Scientist: The target is a universal stress protein: MGYRNVIVGTDGSETAELAVRHAAHLALAFGARLTIVTAFAPQPAAPTDIAEVPEDLKWRITDSAAADERAESAQRIAKELGVKDVRRRTSSGDPAAAIIDVAEDTGGDLIVVGSKGMASPSRFVLGSVPNKVSHHTPCDVMIVHTAS

The starting minibinder is: MEMSEILKEIIEEYNADKDEYFFQVNDKDGNTIKIQAIKNKEQIDEFLKELGKIRVRKNSKYYVDLVYYETGESITAIFTYDENGKLVKTRVFD

Structure prediction before any mutation:
């Protein structure tokens, strides 16, 4: 039991902040690096055809500015808690894929995710992110209870 | 083998030619390179042809999401190019 690189995903929500705080405390306990990951989720097209998606909807798929703000906010929290080595990554695409990609790229040895993402409608199953992460992870995964 | 050729194999492996979905291609900096809805095989061929024309950047990654309309589930492929512009890693998440 000795983690060196803790990876945590966040969407900037209050429940995701719980996962960030847990990951930060783990990083403190082990003297580990904390890497904070945010991603833009692809949006489903209108029912008929993605190629006809209005230009004003495309920003939701590719806008990195909001993700940067969320990552920066989480980094600030971790630093305020005392983590000395805090890194952040922002990416577009599927959140679970982004988290795992970062873990593989940085040699992450623990991934921390919340049990439910934003607005998950089902209380009986894991949200899509922790489920996909657990199937593809290169390392240990901690699922933080974030449902209310 | 390049992105378009590998994606063709992925589409065949997952039988994606039988469903409605869209592709979204983003680079590592969050720029959207392409979004294309897929309803038939001709649109798959068109997408792959256009993707094959893209000039990849050195020290780069391309994130390709295939997102099913009915379920919202996705297959994601990540293509990593090294300092020489050579494809050195492909990772698929299903």
């Amino acid at each position: 039991m000795g983690y060196r690189n803790v990876i945590v995903g966040t969407d900037g929500s209050e429940t995701a902040e719980l996962a960030v705080r847990h990951a930060a405390h783990l990083a403190l306990a082990f003297g580990a690096r904390l890497t904070i990951v945010t991603a833009f989720a692809p949006q489903p097209a209108a029912p008929t055809d993605i190629a006809e998606v209005p230009e004003d909807l495309k920003w939701r798929i590719t806008d990195s500015a909001a993700a940067d703000e969320r990552a920066e906010s989480a980094q600030r929290i971790a630093k305020e808690l005392g983590v000395k080595d805090v890194r952040r990554r922002t990416s577009s695409g599927d959140p679970a894929a982004a988290i795992i990609d970062v873990a593989e790229d940085t040699g992450g040895d623990l991934i921390v995710v919340g049990s439910k993402g934003m607005a998950s409608p089902s209380r009986f199953v894991l949200g899509s992110v922790p489920n996909k992460v657990s199937h593809h992870t290169p390392c240990d995964v901690m699922i933080v209870h974030t449902a209310s | 083998m390049e992105m378009s050729e590998i994606l063709k194999e992925i589409i065949e492996e997952y039988n994606a030619d039988k469903d409605e979905y869209f592709f979204q291609v983003n680079d590592k900096d969050g720029n959207t390179i392409k979004i294309q809805a897929i309803k038939n095989k001709e649109q798959i061929d068109e997408f792959l042809k256009e993707l094959g024309k893209i000039r990849v950047r050195k020290n780069s990654k391309y994130y390709v999401d295939l997102v099913y309309y009915e379920t919202g589930e996705s297959i994601t492929a990540i293509f990593t190019y090294d300092e020489n512009g050579k494809l050195v890693k492909t990772r698929v998440f299903d």

Where do they meet?

Colleague: Every structure and outcome here comes from computation, not experiment. The binder's strands lie across target Ile61, the loop from Ser92 to Asp94, the helix from Ala97 to Asp105, and Lys132 and His136.

Scientist: If the binder takes Lys39Met and Lys61Leu, is it stronger or weaker?

Colleague: Much weaker, by prediction. Binder Lys39 has no steady contact, but Lys61 forms salt bridges with target Asp101 and Asp105. Leucine cannot pair with those acids, a likely cause, though the variant cannot be placed reliably.

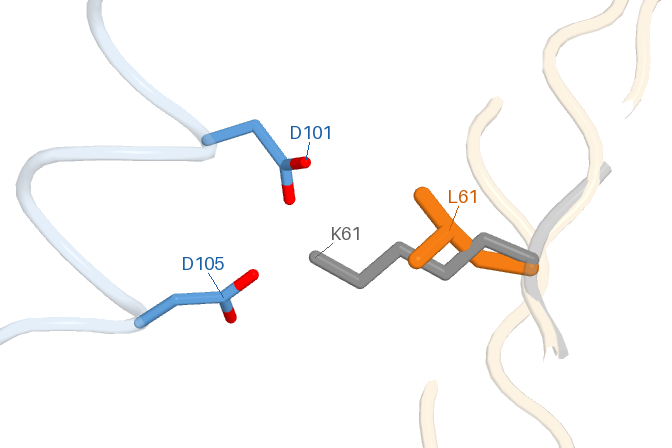
Lys61Leu overlaid on the earlier pose near target Asp101 and Asp105, with the old side chain gray, the new orange and target residues blue. The close-ups each come from a single predicted structure, whose polar contacts are dashed; only those that persist from model to model count as bonds in the text.

Scientist: Will the target be bound less tightly after Lys18Ile and Asn26Phe?

Colleague: No, far more tightly in the model, so this becomes the parent sequence. Binder position 26 trades a hydrogen bond to target Ser92 for packing against Phe40, Pro42 and Gly93, a surface suited to an aromatic ring. The binder shifts, and its Thr32 hydrogen-bonds to target Gln43's backbone. Position 18 makes no steady contact either way, so Phe26 probably matters more, though it isn't tested alone.

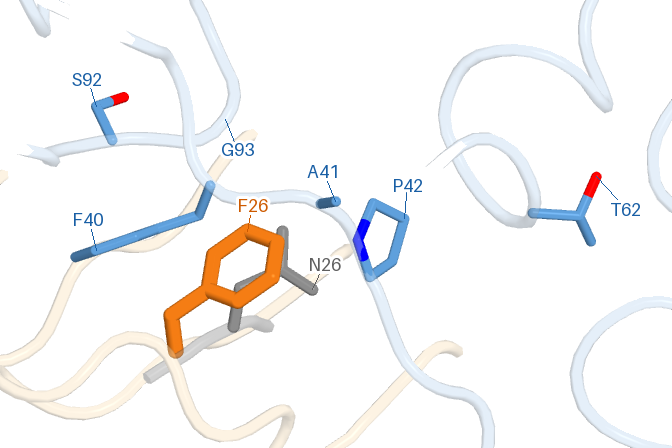
Asn26Phe with target Phe40, Pro42, Ser92 and Gly93.

Scientist: With Gln24Trp and Ile35Tyr, is the complex more or less stable?

Colleague: Predicted to be much less stable. Binder Gln24 grazes target Pro42 and Ile61, while binder Ile35 rests against target Pro44 and Asp49. Large rings may crowd this area, but no dependable structure emerges to confirm that.

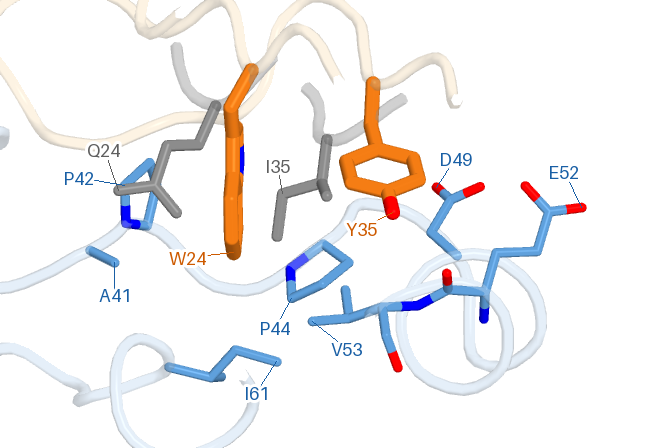
Gln24Trp and Ile35Tyr with target Pro42, Pro44, Asp49 and Ile61.

Scientist: Any binding benefit from Ser74Ile and Lys89His?

Colleague: None, they're a large predicted liability. Binder Ser74 hydrogen-bonds to target Asp94, and binder Lys89 pairs with target Glu104. The variant's placement is uncertain, but isoleucine lacks a hydroxyl and histidine is mostly neutral, so both links probably suffer.

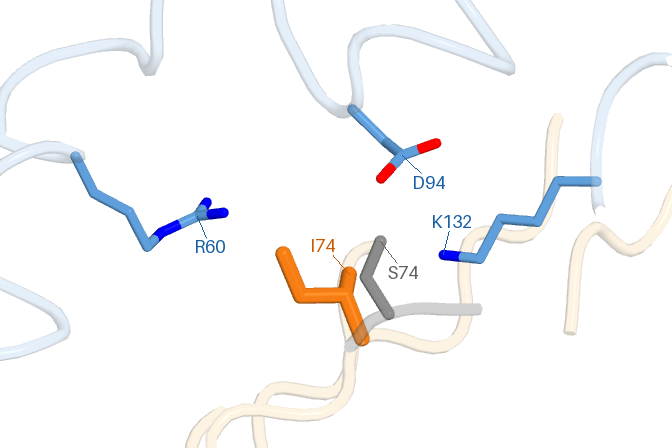
Ser74Ile with target Arg60, Asp94 and Lys132.

Scientist: Does Gly72Lys with Asp94Asn improve on the parent sequence?

Colleague: No, it's modelled as a big step backward. Binder position 72 loses its backbone hydrogen bond to target Arg60. The binder's last residue gives up hydrogen bonding to target His136 and only brushes Lys132. Either loss could matter.

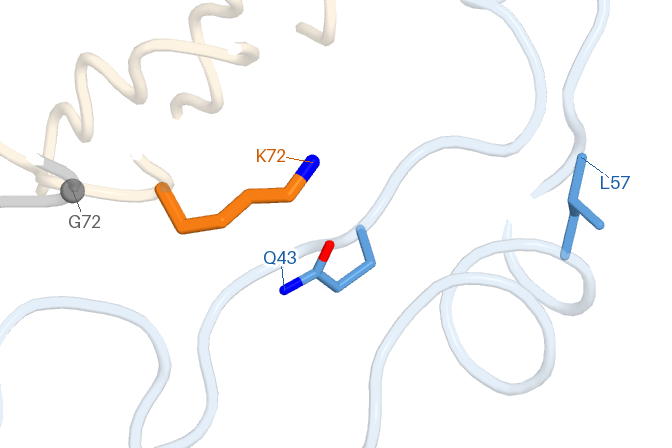
Gly72Lys with target Gln43 and Leu57.

Scientist: Would Lys61Tyr and Val92Leu make a stronger or weaker binder?

Colleague: A much weaker one is predicted, with no clear binding orientation. Binder Val92 only skims target His136. As with leucine, tyrosine at 61 removes the charge facing target Asp101 and Asp105, the likelier problem.

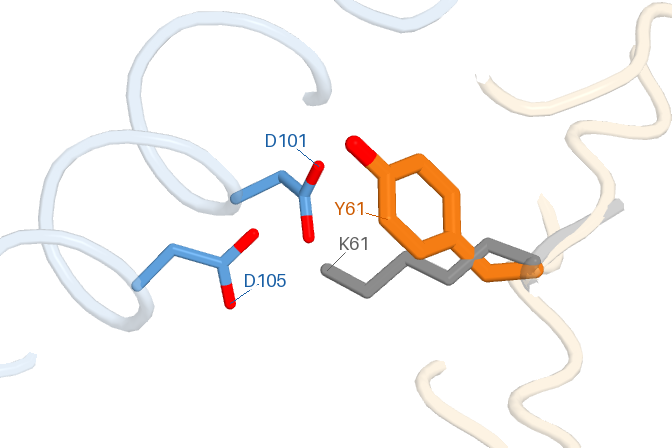
Lys61Tyr overlaid on the earlier pose near target Asp101 and Asp105.

Scientist: Is the target held less tightly after Gln24Thr and Tyr69Phe?

Colleague: No, more tightly by prediction, and both mutations carry forward. The compact Thr24 settles against target Pro42. Binder Tyr69 hydrogen-bonds to target Glu52's backbone and contacts Pro54 and Leu57; phenylalanine instead lies against Glu52, Val53 and Pro54. Better nonpolar fit at either position may outweigh the lost bond.

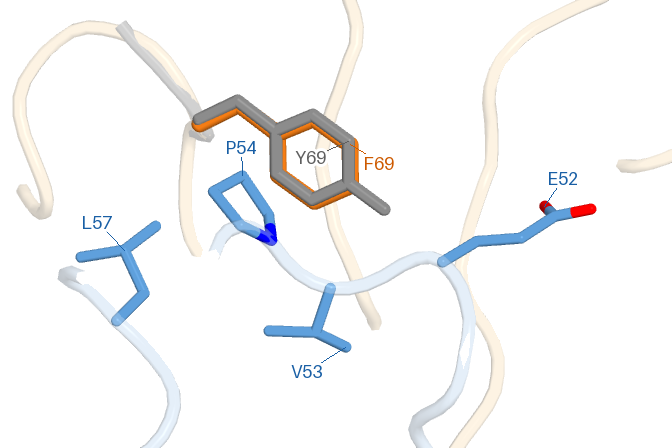
Tyr69Phe with target Glu52, Val53, Pro54 and Leu57.

Scientist: Would Val67Asp and Phe69Met leave the complex more or less stable?

Colleague: Far less stable, as computed, and its geometry is unresolved. Binder Val67 sits against target Arg60. Aspartate might pair with arginine, but it is costly to bury and poor in strands, while methionine removes the ring beside target Pro54.

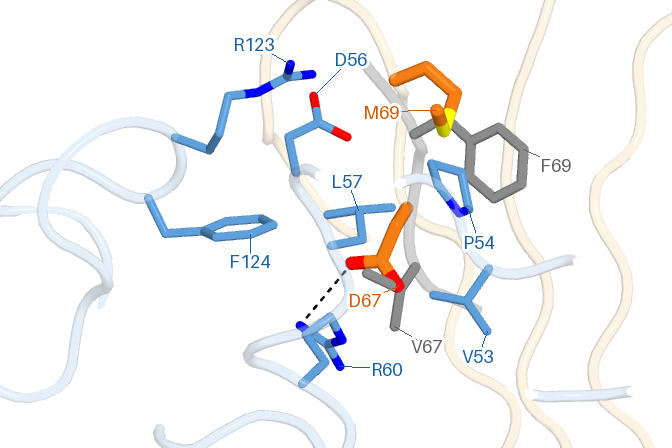
Val67Asp and Phe69Met with target Val53, Pro54, Leu57 and Arg60.

Scientist: Any benefit from Asp29Leu and Ile78Tyr?

Colleague: None, predicted binding falls sharply. Binder position 29 still grazes target Phe40, and 78 still meets target Asp101. Elsewhere, binder Thr24 and Ile35 lose their packing with target Pro42 and Pro44 respectively, so added bulk may disturb the fit.

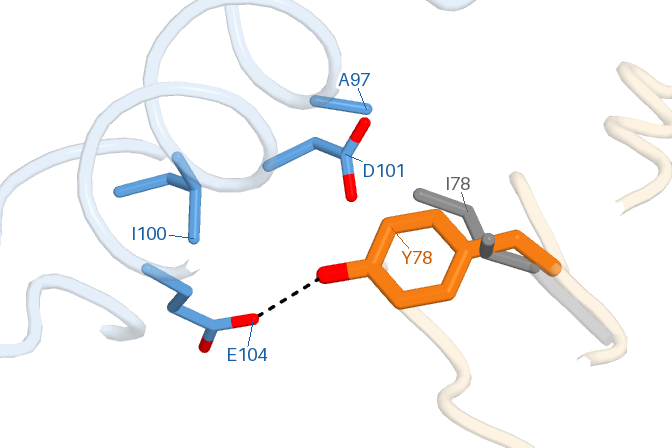
Ile78Tyr with target Ala97, Ile100, Asp101 and Glu104.

Scientist: Is Ser4Asp with Gly30Lys an improvement?

Colleague: Yes, a predicted improvement, and both join the parent sequence. Where glycine hardly reaches target Phe40, Lys30 lays its long chain against Phe40 and Thr90 and forms a salt bridge with Asp68. That plausibly explains the gain, since binder position 4 has no steady contact, though this round doesn't separate them.

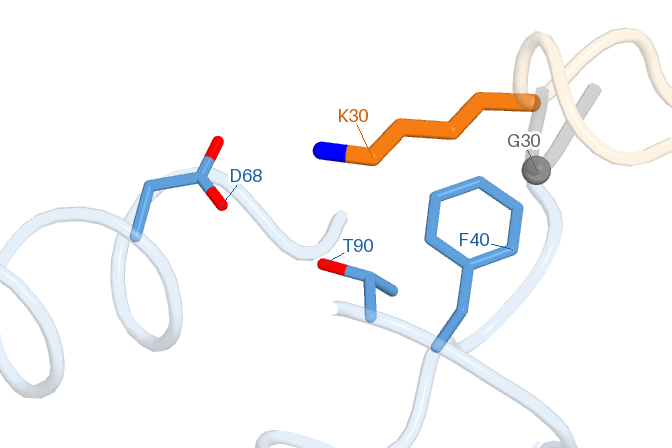
Gly30Lys with target Phe40, Asp68 and Thr90.

Scientist: Stronger or weaker with Ile35Leu and Phe93Leu?

Colleague: Much weaker in the model. Binder position 35 keeps target Ile61 but exchanges Pro42 and Pro44 for Asp49, and binder Lys30 loses its salt bridge. Leu93 still touches target Ala97, Ile100 and His136, though perhaps less fully than a ring. Shape seems to matter even among hydrophobic residues.

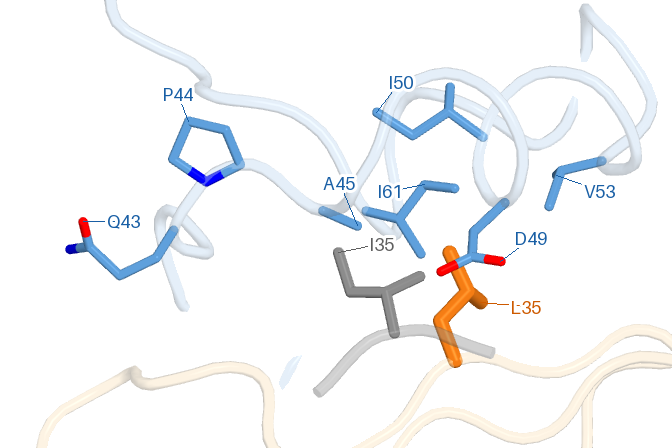
Ile35Leu with target Pro44, Asp49 and Ile61.

Scientist: Will Gly72Ala and Arg91Leu loosen binding?

Colleague: Yes, greatly, by prediction. Binder Arg91 pairs with target Glu104 and hydrogen-bonds to His136's backbone, and leucine's side chain can do neither. Alanine may also restrict the backbone at 72. Without a trustworthy pose, both explanations remain inferences.

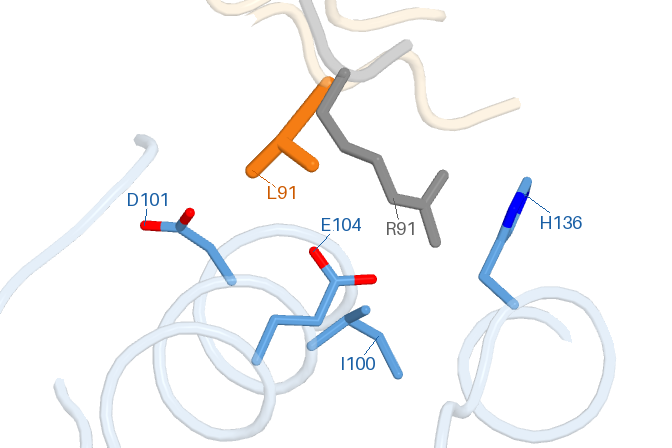
Arg91Leu overlaid on the earlier pose near target Glu104 and His136.

Scientist: Is the complex more or less stable with Val25Asp and Gly72Lys?

Colleague: Much less stable, as modelled, with no settled arrangement. Binder Val25 has no steady target contact and Gly72 just brushes target Leu57, so contacts explain little. Aspartate might destabilize the binder's first strand.

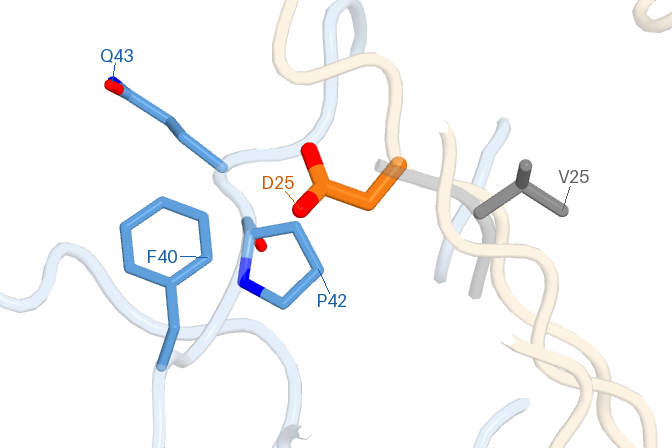
Val25Asp overlaid on the earlier pose near target Phe40, Pro42 and Gln43.

Scientist: Does binding gain anything from Tyr68Phe and Phe69Ile?

Colleague: No, they carry a heavy predicted cost. Binder position 68 skims target Leu57 either way. Ile69 keeps target Pro54 but loses Glu52 and Val53, suggesting a branched chain covers this loop less well than a flat ring.

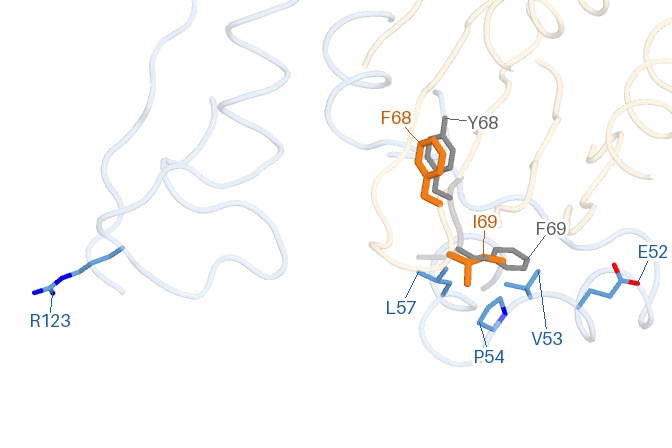
Tyr68Phe and Phe69Ile with target Glu52, Val53, Pro54 and Leu57.

Scientist: Is Phe69Thr with Glu73Gly better than the parent sequence?

Colleague: No, it's a major predicted setback. Thr69 touches target Pro54 and Leu57 but gives up Glu52 and Val53. Binder position 73 has no steady contact before or after, although glycine could loosen its strand.

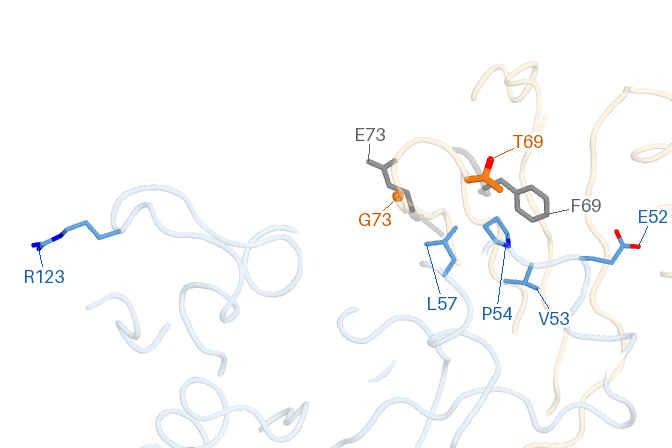
Phe69Thr and Glu73Gly with target Glu52, Val53, Pro54 and Leu57.

Scientist: Would you call Phe69Lys with Gly72Lys stronger or weaker?

Colleague: Far weaker, as computed. Lys72 gains a salt bridge with target Asp56, but Lys69 retains only target Pro54, and binder Thr24 and Ile35 slip off target Pro42. The new charge pair apparently cannot repay the lost packing.

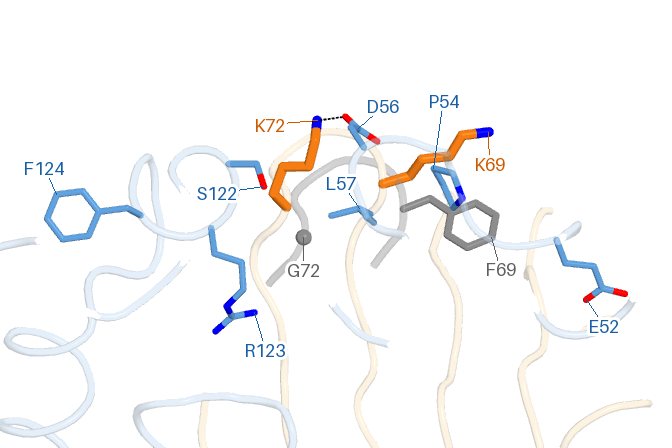
Phe69Lys and Gly72Lys with target Pro54, Asp56 and Leu57.

Scientist: Is the target bound less tightly after Phe26Trp and Val67Ile?

Colleague: Yes, though the predicted loss is smaller than the earlier ones. Trp26 keeps phenylalanine's target partners, Phe40, Pro42, Ser91 and Ser92. Ile67 presses against target Leu57 and Arg60, which valine only grazes. These contacts don't explain the decline.

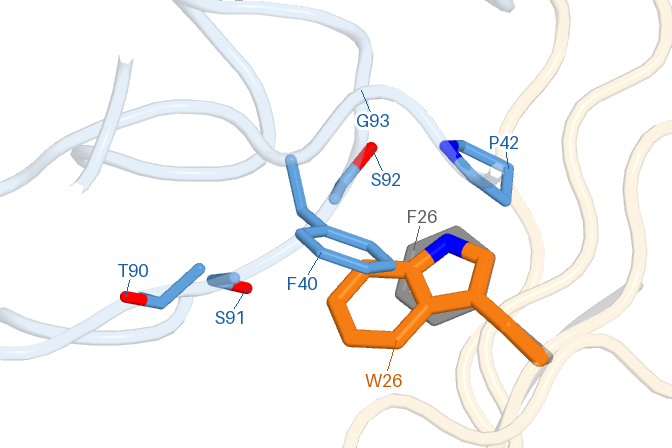
Phe26Trp with target Phe40, Pro42, Ser91 and Ser92.

Scientist: Would Tyr63Arg and Phe69Lys make the complex more or less stable?

Colleague: Much less stable by prediction, with no reliable placement. Binder Tyr63 rests on target Ser91 and Ser92, and binder Phe69 covers target Glu52 through Pro54. Flexible, charged chains probably replace those rings poorly.

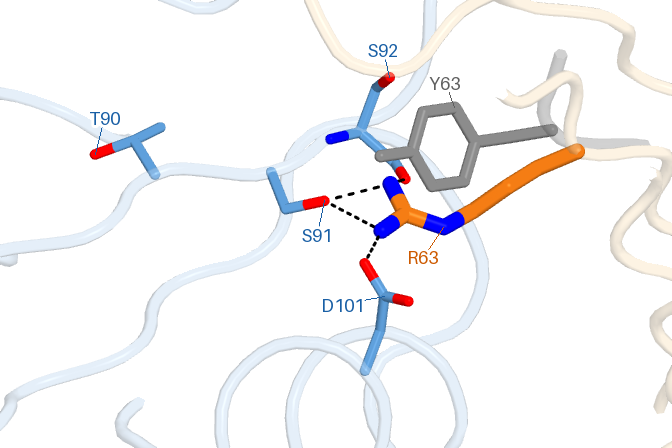
Tyr63Arg with target Thr90, Ser91, Ser92 and Asp101.

Scientist: Which design comes out best overall?

Colleague: The one carrying Ser4Asp, Lys18Ile, Gln24Thr, Asn26Phe, Gly30Lys and Tyr69Phe. Its interface is confidently modelled, and it is predicted to bind far better than the start: MEMDEILKEIIEEYNADIDEYFFTVFDKDKNTIKIQAIKNKEQIDEFLKELGKIRVRKNSKYYVDLVYFETGESITAIFTYDENGKLVKTRVFD

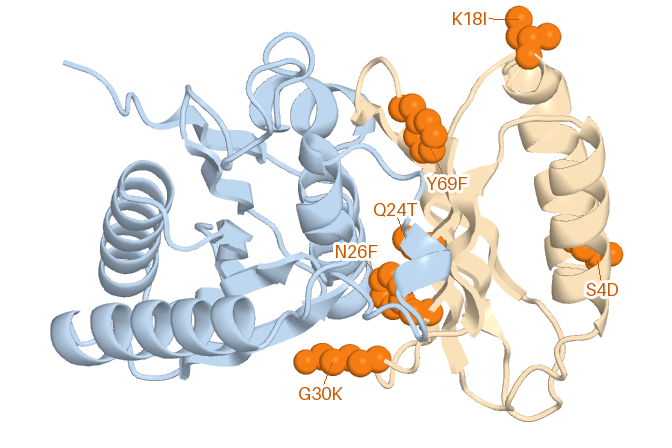
The final complex, with the target pale blue, the binder pale orange and side chains that differ from the start as orange spheres.

Scientist: So what does this target want from a binder?

Colleague: The predictions favor close packing on its loops: phenylalanine at binder position 26 against target Phe40 and Pro42, compact Thr24 and branched Ile35 beside that proline, and phenylalanine at 69 over target Glu52 through Pro54. They favor positive side chains opposite the target's acids: Lys30 for Asp68, Lys61 for Asp101 and Asp105, and Lys89 and Arg91 for Glu104. Binder Ser74 and Asp94 supply hydrogen bonds, while Tyr63 and Phe93 add aromatic packing.

Because the mutations come in pairs, individual roles are inferred. Still, the predictions argue against removing those charges or hydrogen bonds, putting nonaromatic residues at binder position 69, replacing Gly72, or adding bulk at 24, 35 and 78.